# Shaping a nanobody against an EspG family protein

Our starting design is a nanobody that rests its three loops, the CDRs, and part of its framework against an EspG family protein from Micromonospora.

Target: MSGWVDVYQRADGRIYVSSHSRVVNGPLVVNGWCRVVAPEATDGEVGSLVQEGLRVGEEPMRGISAEDVKELLRPLLKLAGVRSFAALARGTRAVGVERDESGSYVIVSTENRGVRTGFLFTDEKVTVPANSAVEEVGRAVRRGLGDSSIVATADQR

Starting nanobody: EVQLLESGGGLVQPGGSLRLSCAASGRINRFLSMAWFRQAPGKERELVSEILNGSSKDYADSVKGRFTISRDNSKNTLYLQMNSLKPEDTAVYYCNAYVRRYAAGNNYWGQGTLVTVSS

This is the structural model for those sequences.
Amino acid sequence: MSGWVDVYQRADGRIYVSSHSRVVNGPLVVNGWCRVVAPEATDGEVGSLVQEGLRVGEEPMRGISAEDVKELLRPLLKLAGVRSFAALARGTRAVGVERDESGSYVIVSTENRGVRTGFLFTDEKVTVPANSAVEEVGRAVRRGLGDSSIVATADQR
Amino acid sequence: EVQLLESGGGLVQPGGSLRLSCAASGRINRFLSMAWFRQAPGKERELVSEILNGSSKDYADSVKGRFTISRDNSKNTLYLQMNSLKPEDTAVYYCNAYVRRYAAGNNYWGQGTLVTVSS
């Protein structure tokens, strides 16, 4: 029914899209599919990557160990030029994206509370009807990133 | 840390209904997902239903149309409405919360509540 996509906007403005799939009888995990766009990417470019990431995420995975998850994360870390997820997350805004039962896109904003706490979802949501233009999806993602925050704590120094 | 406490299990006849609750110690609107799993004696634990932060829901084929997952963010509680219960639904039901802290994420589990469907 549903995949999940994380969208990260790093301090330099680059936007990373990372797909997640369900493990059969298990949780949602990264599936290794990820993409990056420049800060000036169009709403259509962002929206298209989100749609593709959600589509890829619809395929469940089987027999995924904790060690496999580390390997499935490596493409995102390589794409961002960092050695750990903590390094990727520093100074980063994030949203999660899913499709609801009607096929609408739901974009959920987060608070980045640093390496100990991570990205916590907020009540800030943007919903885009299923039949909307791809540009509307990308615009909603950028709206959700704008509603997201980086909370100043010791972990952010 | 997230603590989860299930309730609502019990003995019911085939065709009956039960509603499970899972009370969370934290704000559930912050979780990536919450789910119900079950484990029958001698079997592996299996996913019954999952609800994502944006309210997307998923069900195992064996319970689709009979079970309904829901949540109440104001009460920090996850629910499972189980209708048309069958003996095959007999299991310990576990609440699960998935919190995305880092790529690895953290799963939190309740202690479980027993559901027995028997004549």

Numbering is sequential along each chain, without an antibody scheme. All structures and binding changes here are computed; none has been measured.

In CDR1, binder L32 lies against target W4 and F121. In CDR2, binder E50 forms a salt bridge with target R22, while the backbone of binder G54 and S56 hydrogen-bonds to target E98. In CDR3, binder R100 pairs with target D6, and binder Y102 leans on target F85 and V115.

## The CDR2 turn and the CDR3 loop

What happens if we make G54S+S55G+R101I?

Prediction: Computed binding goes down. Binder G54 had a backbone hydrogen bond to target E98, which binder S55 only grazed, and binder R101 bonded to the backbone of target R116. The mutant cannot be placed reliably, so there are no new contacts to explain the decline.

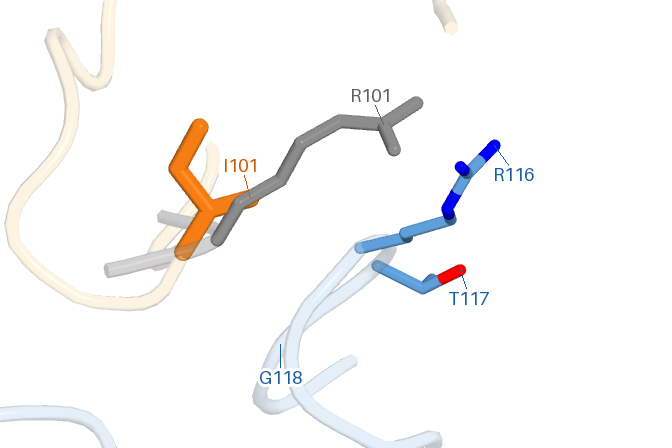
R101I beside target R116, T117 and G118, with the old side chain gray, the new one orange and target residues blue. Each close-up shows one of several predicted models, with close polar atoms joined by dashes; the text follows the consensus of the predictions, so the two can differ.

How does the starting design respond to N53A+A104L?

Prediction: Predicted affinity increases greatly, making this the best design so far. Binder A53 gives up a backbone hydrogen bond to target K125, but keeps target F121 and adds W4. Binder L104 reaches target A66, where alanine had no lasting contact. Both substitutions add nonpolar packing, a plausible source of the gain, though we cannot divide the credit.

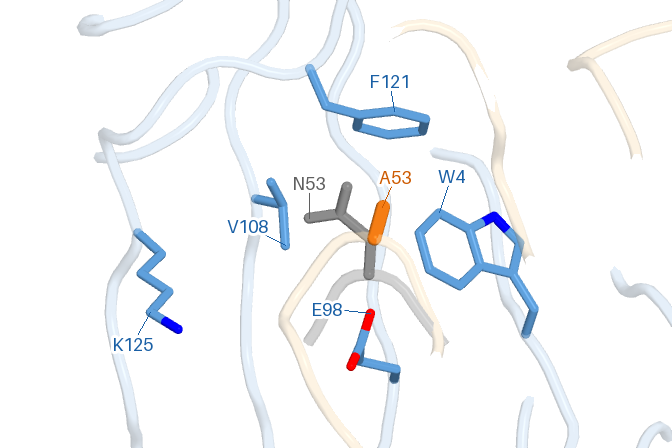
N53A among target W4, V108, F121 and K125.

Keeping that pair, what do we get from K57T+N107W?

Prediction: This is a better predicted binder, and both substitutions are carried forward. Binder N107 touched only target P27; tryptophan spreads across target P27, V29, S65, A66 and V69. Binder position 57 merely loses a faint contact with target E101. A broad ring covering a mostly nonpolar patch is the likely explanation, although W107 is not tested alone.

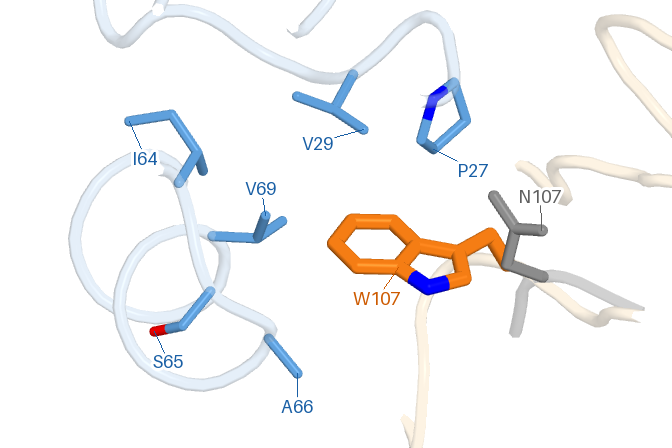
N107W against target P27, V29, S65, A66 and V69.

## Around target W4, D6 and F85

What does L32F+E50D+A53Y do to the best design so far?

Prediction: Computed binding goes down. Binder F32 keeps target W4 and exchanges H20 for L28 and F121. Binder Y53 keeps target F121 but trades W4 for V108, and binder D50 preserves the salt bridge to target R22. The nanobody shifts, perhaps because two added rings crowd the same patch.

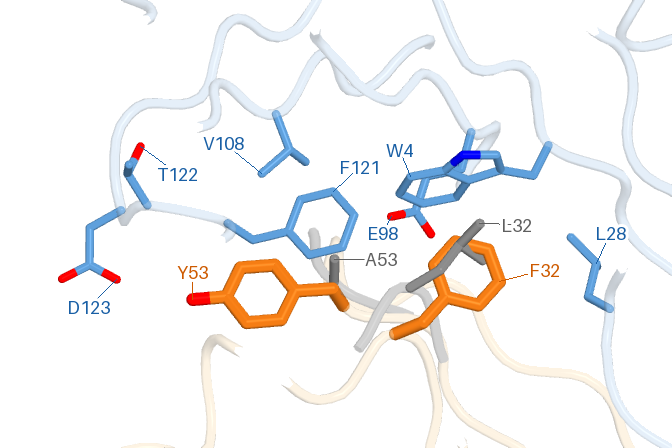
A53Y and L32F near target W4, L28, V108 and F121.

And if we try L32Y+A103G?

Prediction: The mutant is a poorer predicted binder. Binder Y32 keeps target W4, leaves H20, meets F121 and hydrogen-bonds to D6. Binder G103 brushes target L73 and F85, where alanine had no stable contact. Meanwhile, binder R100 loses its packing on target D6, so the new hydrogen bond may come at a neighbour's expense.

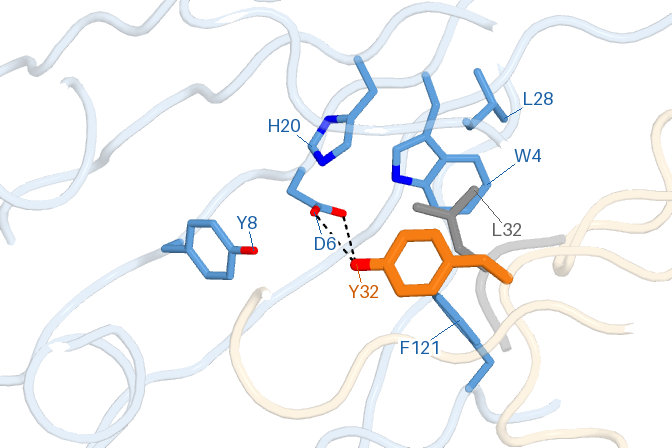
L32Y with target W4, D6, H20 and F121.

What should we expect of F31L+R100K+N106I?

Prediction: Predicted affinity decreases. Binder K100 retains the salt bridge to target D6 and bonds to H20, but lacks arginine's packing on target D6, Y8, F85 and F119. Binder position 106 lets go of target V69, and binder position 31 stays marginal. Arginine's flat guanidinium group may suit these aromatic surroundings in a way that charge alone does not.

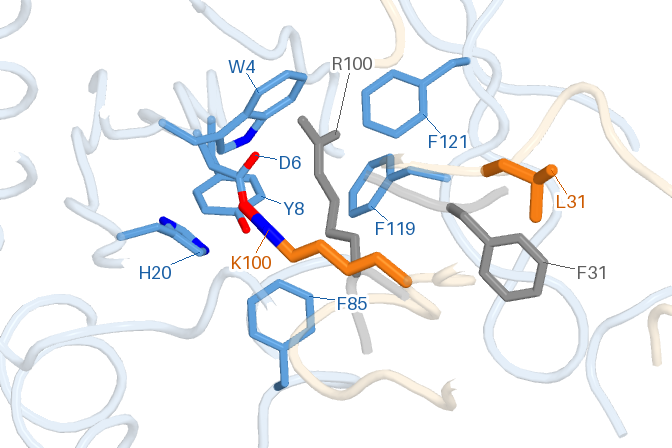
R100K and F31L around target D6, Y8, H20, F85, F119 and F121.

Where does S33T+Y102R take us?

Prediction: Computed binding goes down. Binder T33 packs against target L28, which serine hardly reached. However, binder R102 abandons tyrosine's contacts with target F85 and A86 and only skims L73, while binder W107 loses target S65 and A66. The lost packing probably outweighs the gain.

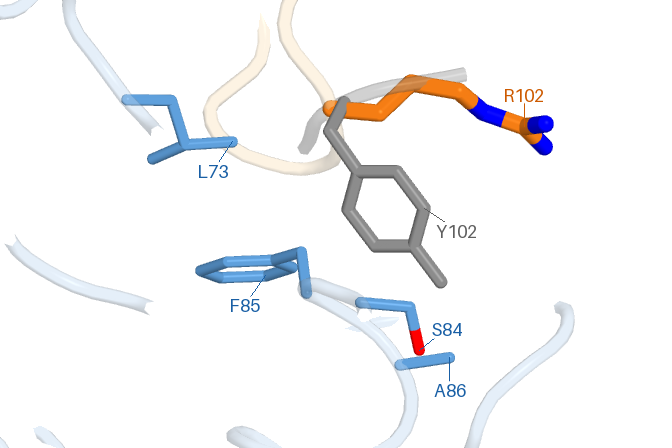
Y102R near target L73, F85 and A86.

## Target P27 to V30 and the E98 strand

How does N29R+L32N+Y98W fare?

Prediction: It is a poorer predicted binder. Binder R29 loses asparagine's hydrogen bonds to target F121, and binder N32 contacts target F121 instead of W4 and H20. Binder W98 moves its hydrogen bond from the backbone of target V30 to that of L28. The whole pose changes, obscuring the cause, though a polar side chain at binder position 32 may suit the aromatic patch poorly.

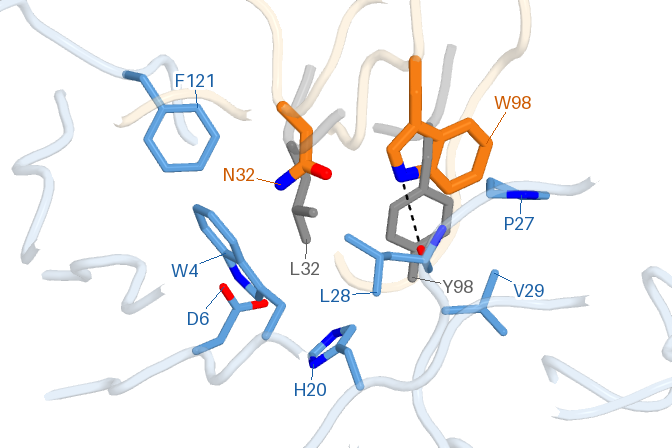
Y98W and L32N among target W4, H20, P27, L28, V29 and F121.

What follows from E50Q+G54R?

Prediction: Predicted affinity decreases sharply. No dependable pose emerges, so we can reason only from the old contacts. Glutamine removes the charge that paired binder E50 with target R22. Arginine adds bulk where the backbone of binder G54 bonded to target E98 and K125. Either could be costly.

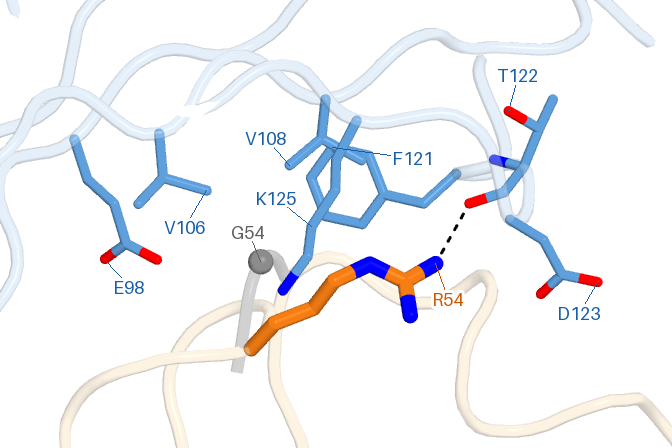
G54R beside target E98, V106, V108 and K125.

What is the effect of N29L+D58Y+Y98V?

Prediction: Computed binding goes up, and this becomes the best design so far. The direct contacts do not readily explain why. Binder L29 loses the hydrogen bonds to target F121, and binder Y58 still packs on target M1 but no longer bonds to it. Binder V98 only grazes target P27 and L28, whereas tyrosine packed on target H20, L28 and V29. Elsewhere, binder R30 gains packing on target L120 and a bond to the backbone of F121, so the loops may be settling differently.

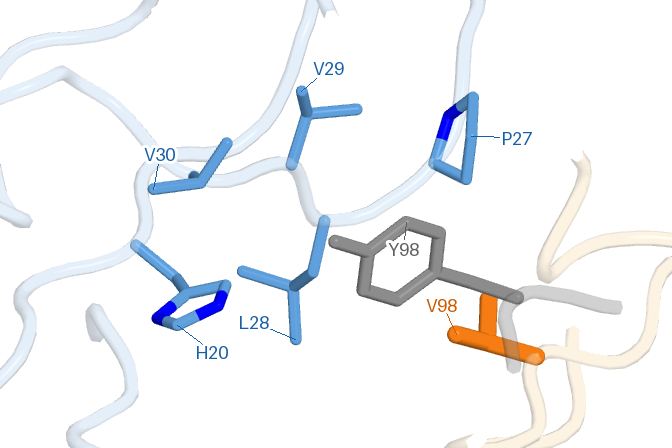
Y98V alongside target H20, P27, L28, V29 and V30.

## The pocket by target A86 and the CDR2 edge

Building on that design, what does A53N+Y102G+W107N give?

Prediction: We get a much poorer predicted binder. In the best design so far, binder Y102 nestles among target A86, A89, R90, N112, G114, V115, G118 and F119, hydrogen-bonding to A86, A89 and N112. Glycine leaves only a slight touch on target F85. Binder N107 loses tryptophan's packing, binder N53 trades target V108 for a backbone bond to K125, and the pose moves. Removing two large rings probably accounts for much of the loss.

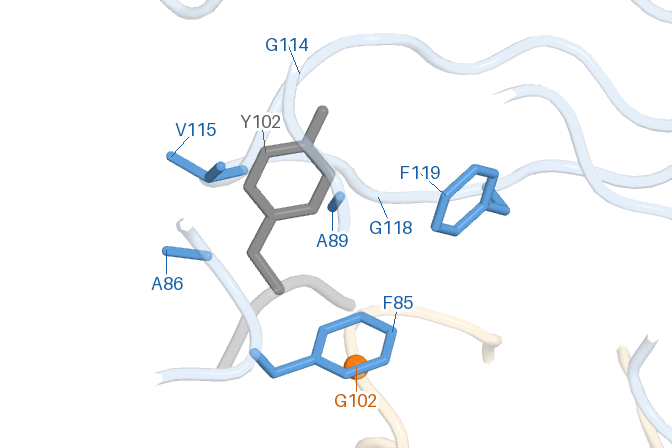
Y102G among target F85, A86, A89, V115 and F119.

What about L52K+G54D?

Prediction: Computed binding goes down steeply. The mutant's placement is uncertain. Binder L52 had packed on target W4 and E98, and lysine puts a charge there. Aspartate at binder position 54 might repel target E98, but serine and arginine also appear in losing mutants, so a need for glycine's small size or flexibility fits more broadly.

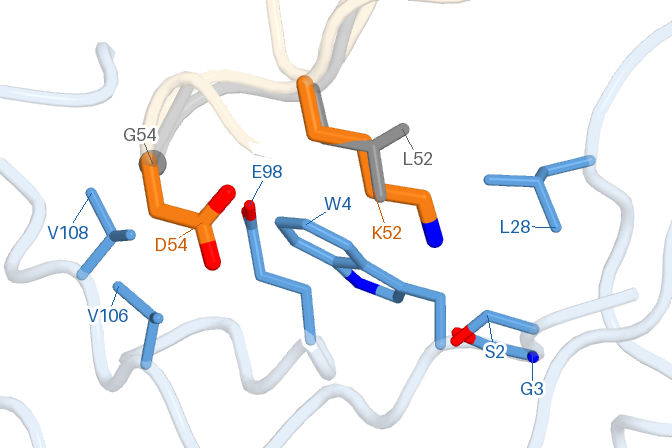
G54D and L52K, laid onto the earlier design's pose, near target W4, E98, V106 and V108.

How does L32F+Y102G compare with the best design so far?

Prediction: Predicted affinity decreases by a wide margin. Binder F32 keeps target W4 and F121 and adds L28, while binder G102 again vacates the pocket by target A86. This time binder W107 is still present, which strengthens the case for Y102, although the substitution at position 32 may contribute.

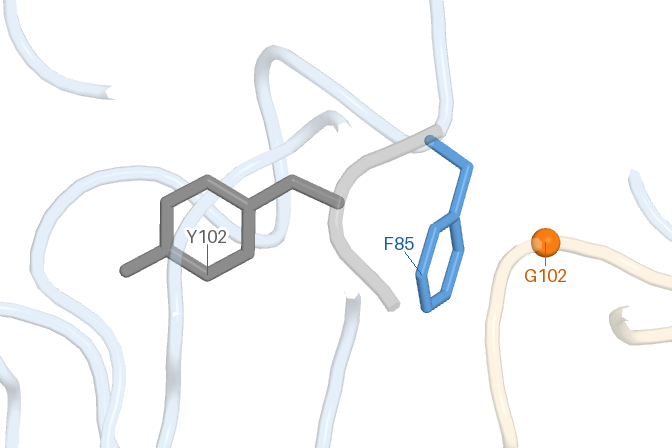
Y102G beside target F85, with the old binder laid onto the new pose.

What comes of G54D+S56Y?

Prediction: The result is a far poorer predicted binder. Binder S56 had hydrogen-bonded to target E98 through both backbone and side chain, and packed on target E98 and D100. The mutant has no trustworthy pose, but enlarging both G54 and S56 plausibly disrupts this close-fitting binder turn.

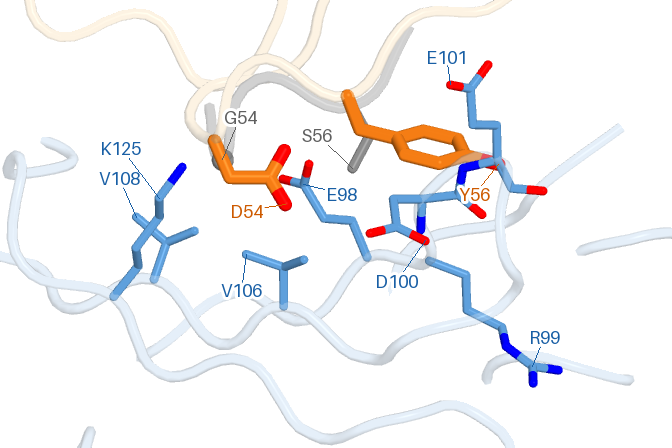
G54D and S56Y, laid onto the earlier design's pose, by target E98, D100 and K125.

## Along target F119 to D123

Which way does R100N+Y102H+L104I move things?

Prediction: Computed binding goes down. Binder N100 loses the salt bridge to target D6 and the packing on F85, F119 and F121. Binder H102 leaves tyrosine's pocket and hydrogen-bonds to target D6 and Y8, perhaps compensating in part. Binder I104 meets target V69 and K70 in place of L73.

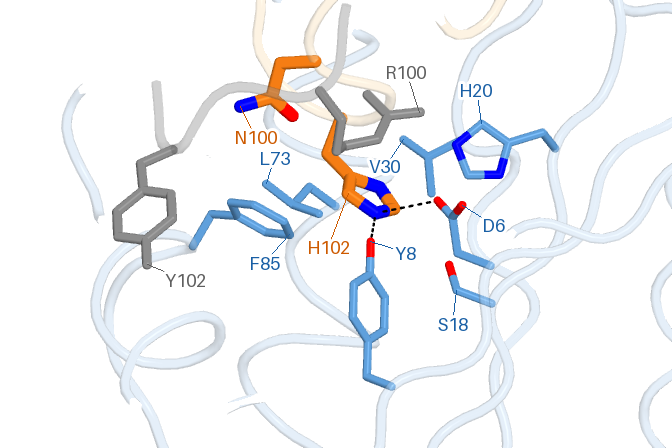
Y102H and R100N near target D6, Y8 and F85, with the old binder laid onto the new pose.

What happens with R30S+S55N+R101P?

Prediction: Predicted affinity is essentially unchanged, and the substitutions are not kept. Binder S30 loses the salt bridge to target D123, yet still packs on target L120 and bonds to the backbone of F121. Binder positions 55 and 101 hardly meet the target before or after. That salt bridge therefore seems dispensable, unless other changes offset its loss.

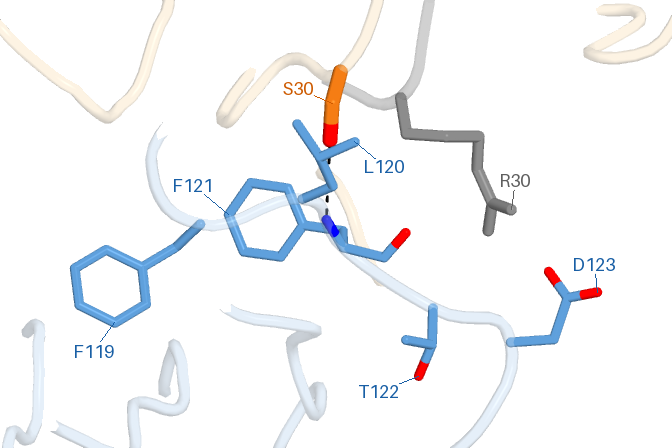
R30S along target L120, F121, T122 and D123.

## The interface as a whole

The best design overall carries N29L+N53A+K57T+D58Y+Y98V+A104L+N107W. It is a much better predicted binder than the start, and its interface is modelled with confidence.

Final nanobody: EVQLLESGGGLVQPGGSLRLSCAASGRILRFLSMAWFRQAPGKERELVSEILAGSSTYYADSVKGRFTISRDNSKNTLYLQMNSLKPEDTAVYYCNAVVRRYALGNWYWGQGTLVTVSS

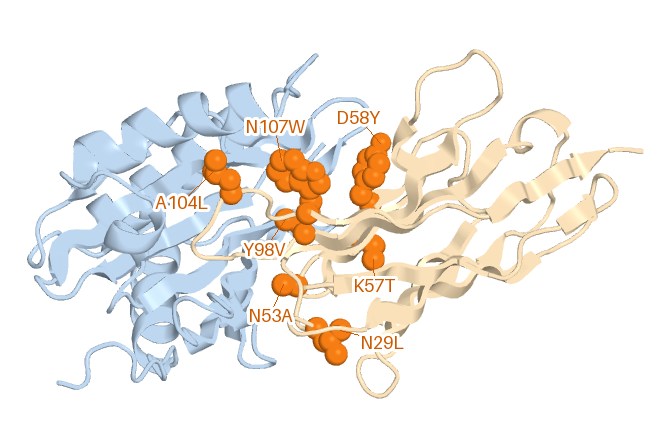
The final complex, with the target pale blue, the binder pale orange and side chains that differ from the start as orange spheres.

What, then, does this target want? Every mutant combines substitutions, so preferences at single positions are inferences. In CDR3, the predictions favor tyrosine at 102 for the pocket around target A86 and N112, tryptophan at 107 over target P27, V29 and V69, and leucine at 104 against target L73. They also favor arginine at binder position 100, which both pairs with target D6 and packs against aromatic rings.

Around target W4 and F121, they favor modest nonpolar side chains: binder L32, L52 and A53. Binder G54 and S56 keep the turn close to target E98, and an acidic residue at binder position 50 matches target R22.

The predictions argue against enlarging binder G54, putting rings or polar groups at binder positions 32 and 53, or replacing binder R100, Y102 or W107. Binder positions 30, 55 and 101 look more tolerant. Overall, they favor well-fitted packing, and an extra hydrogen bond is no guarantee of higher predicted affinity.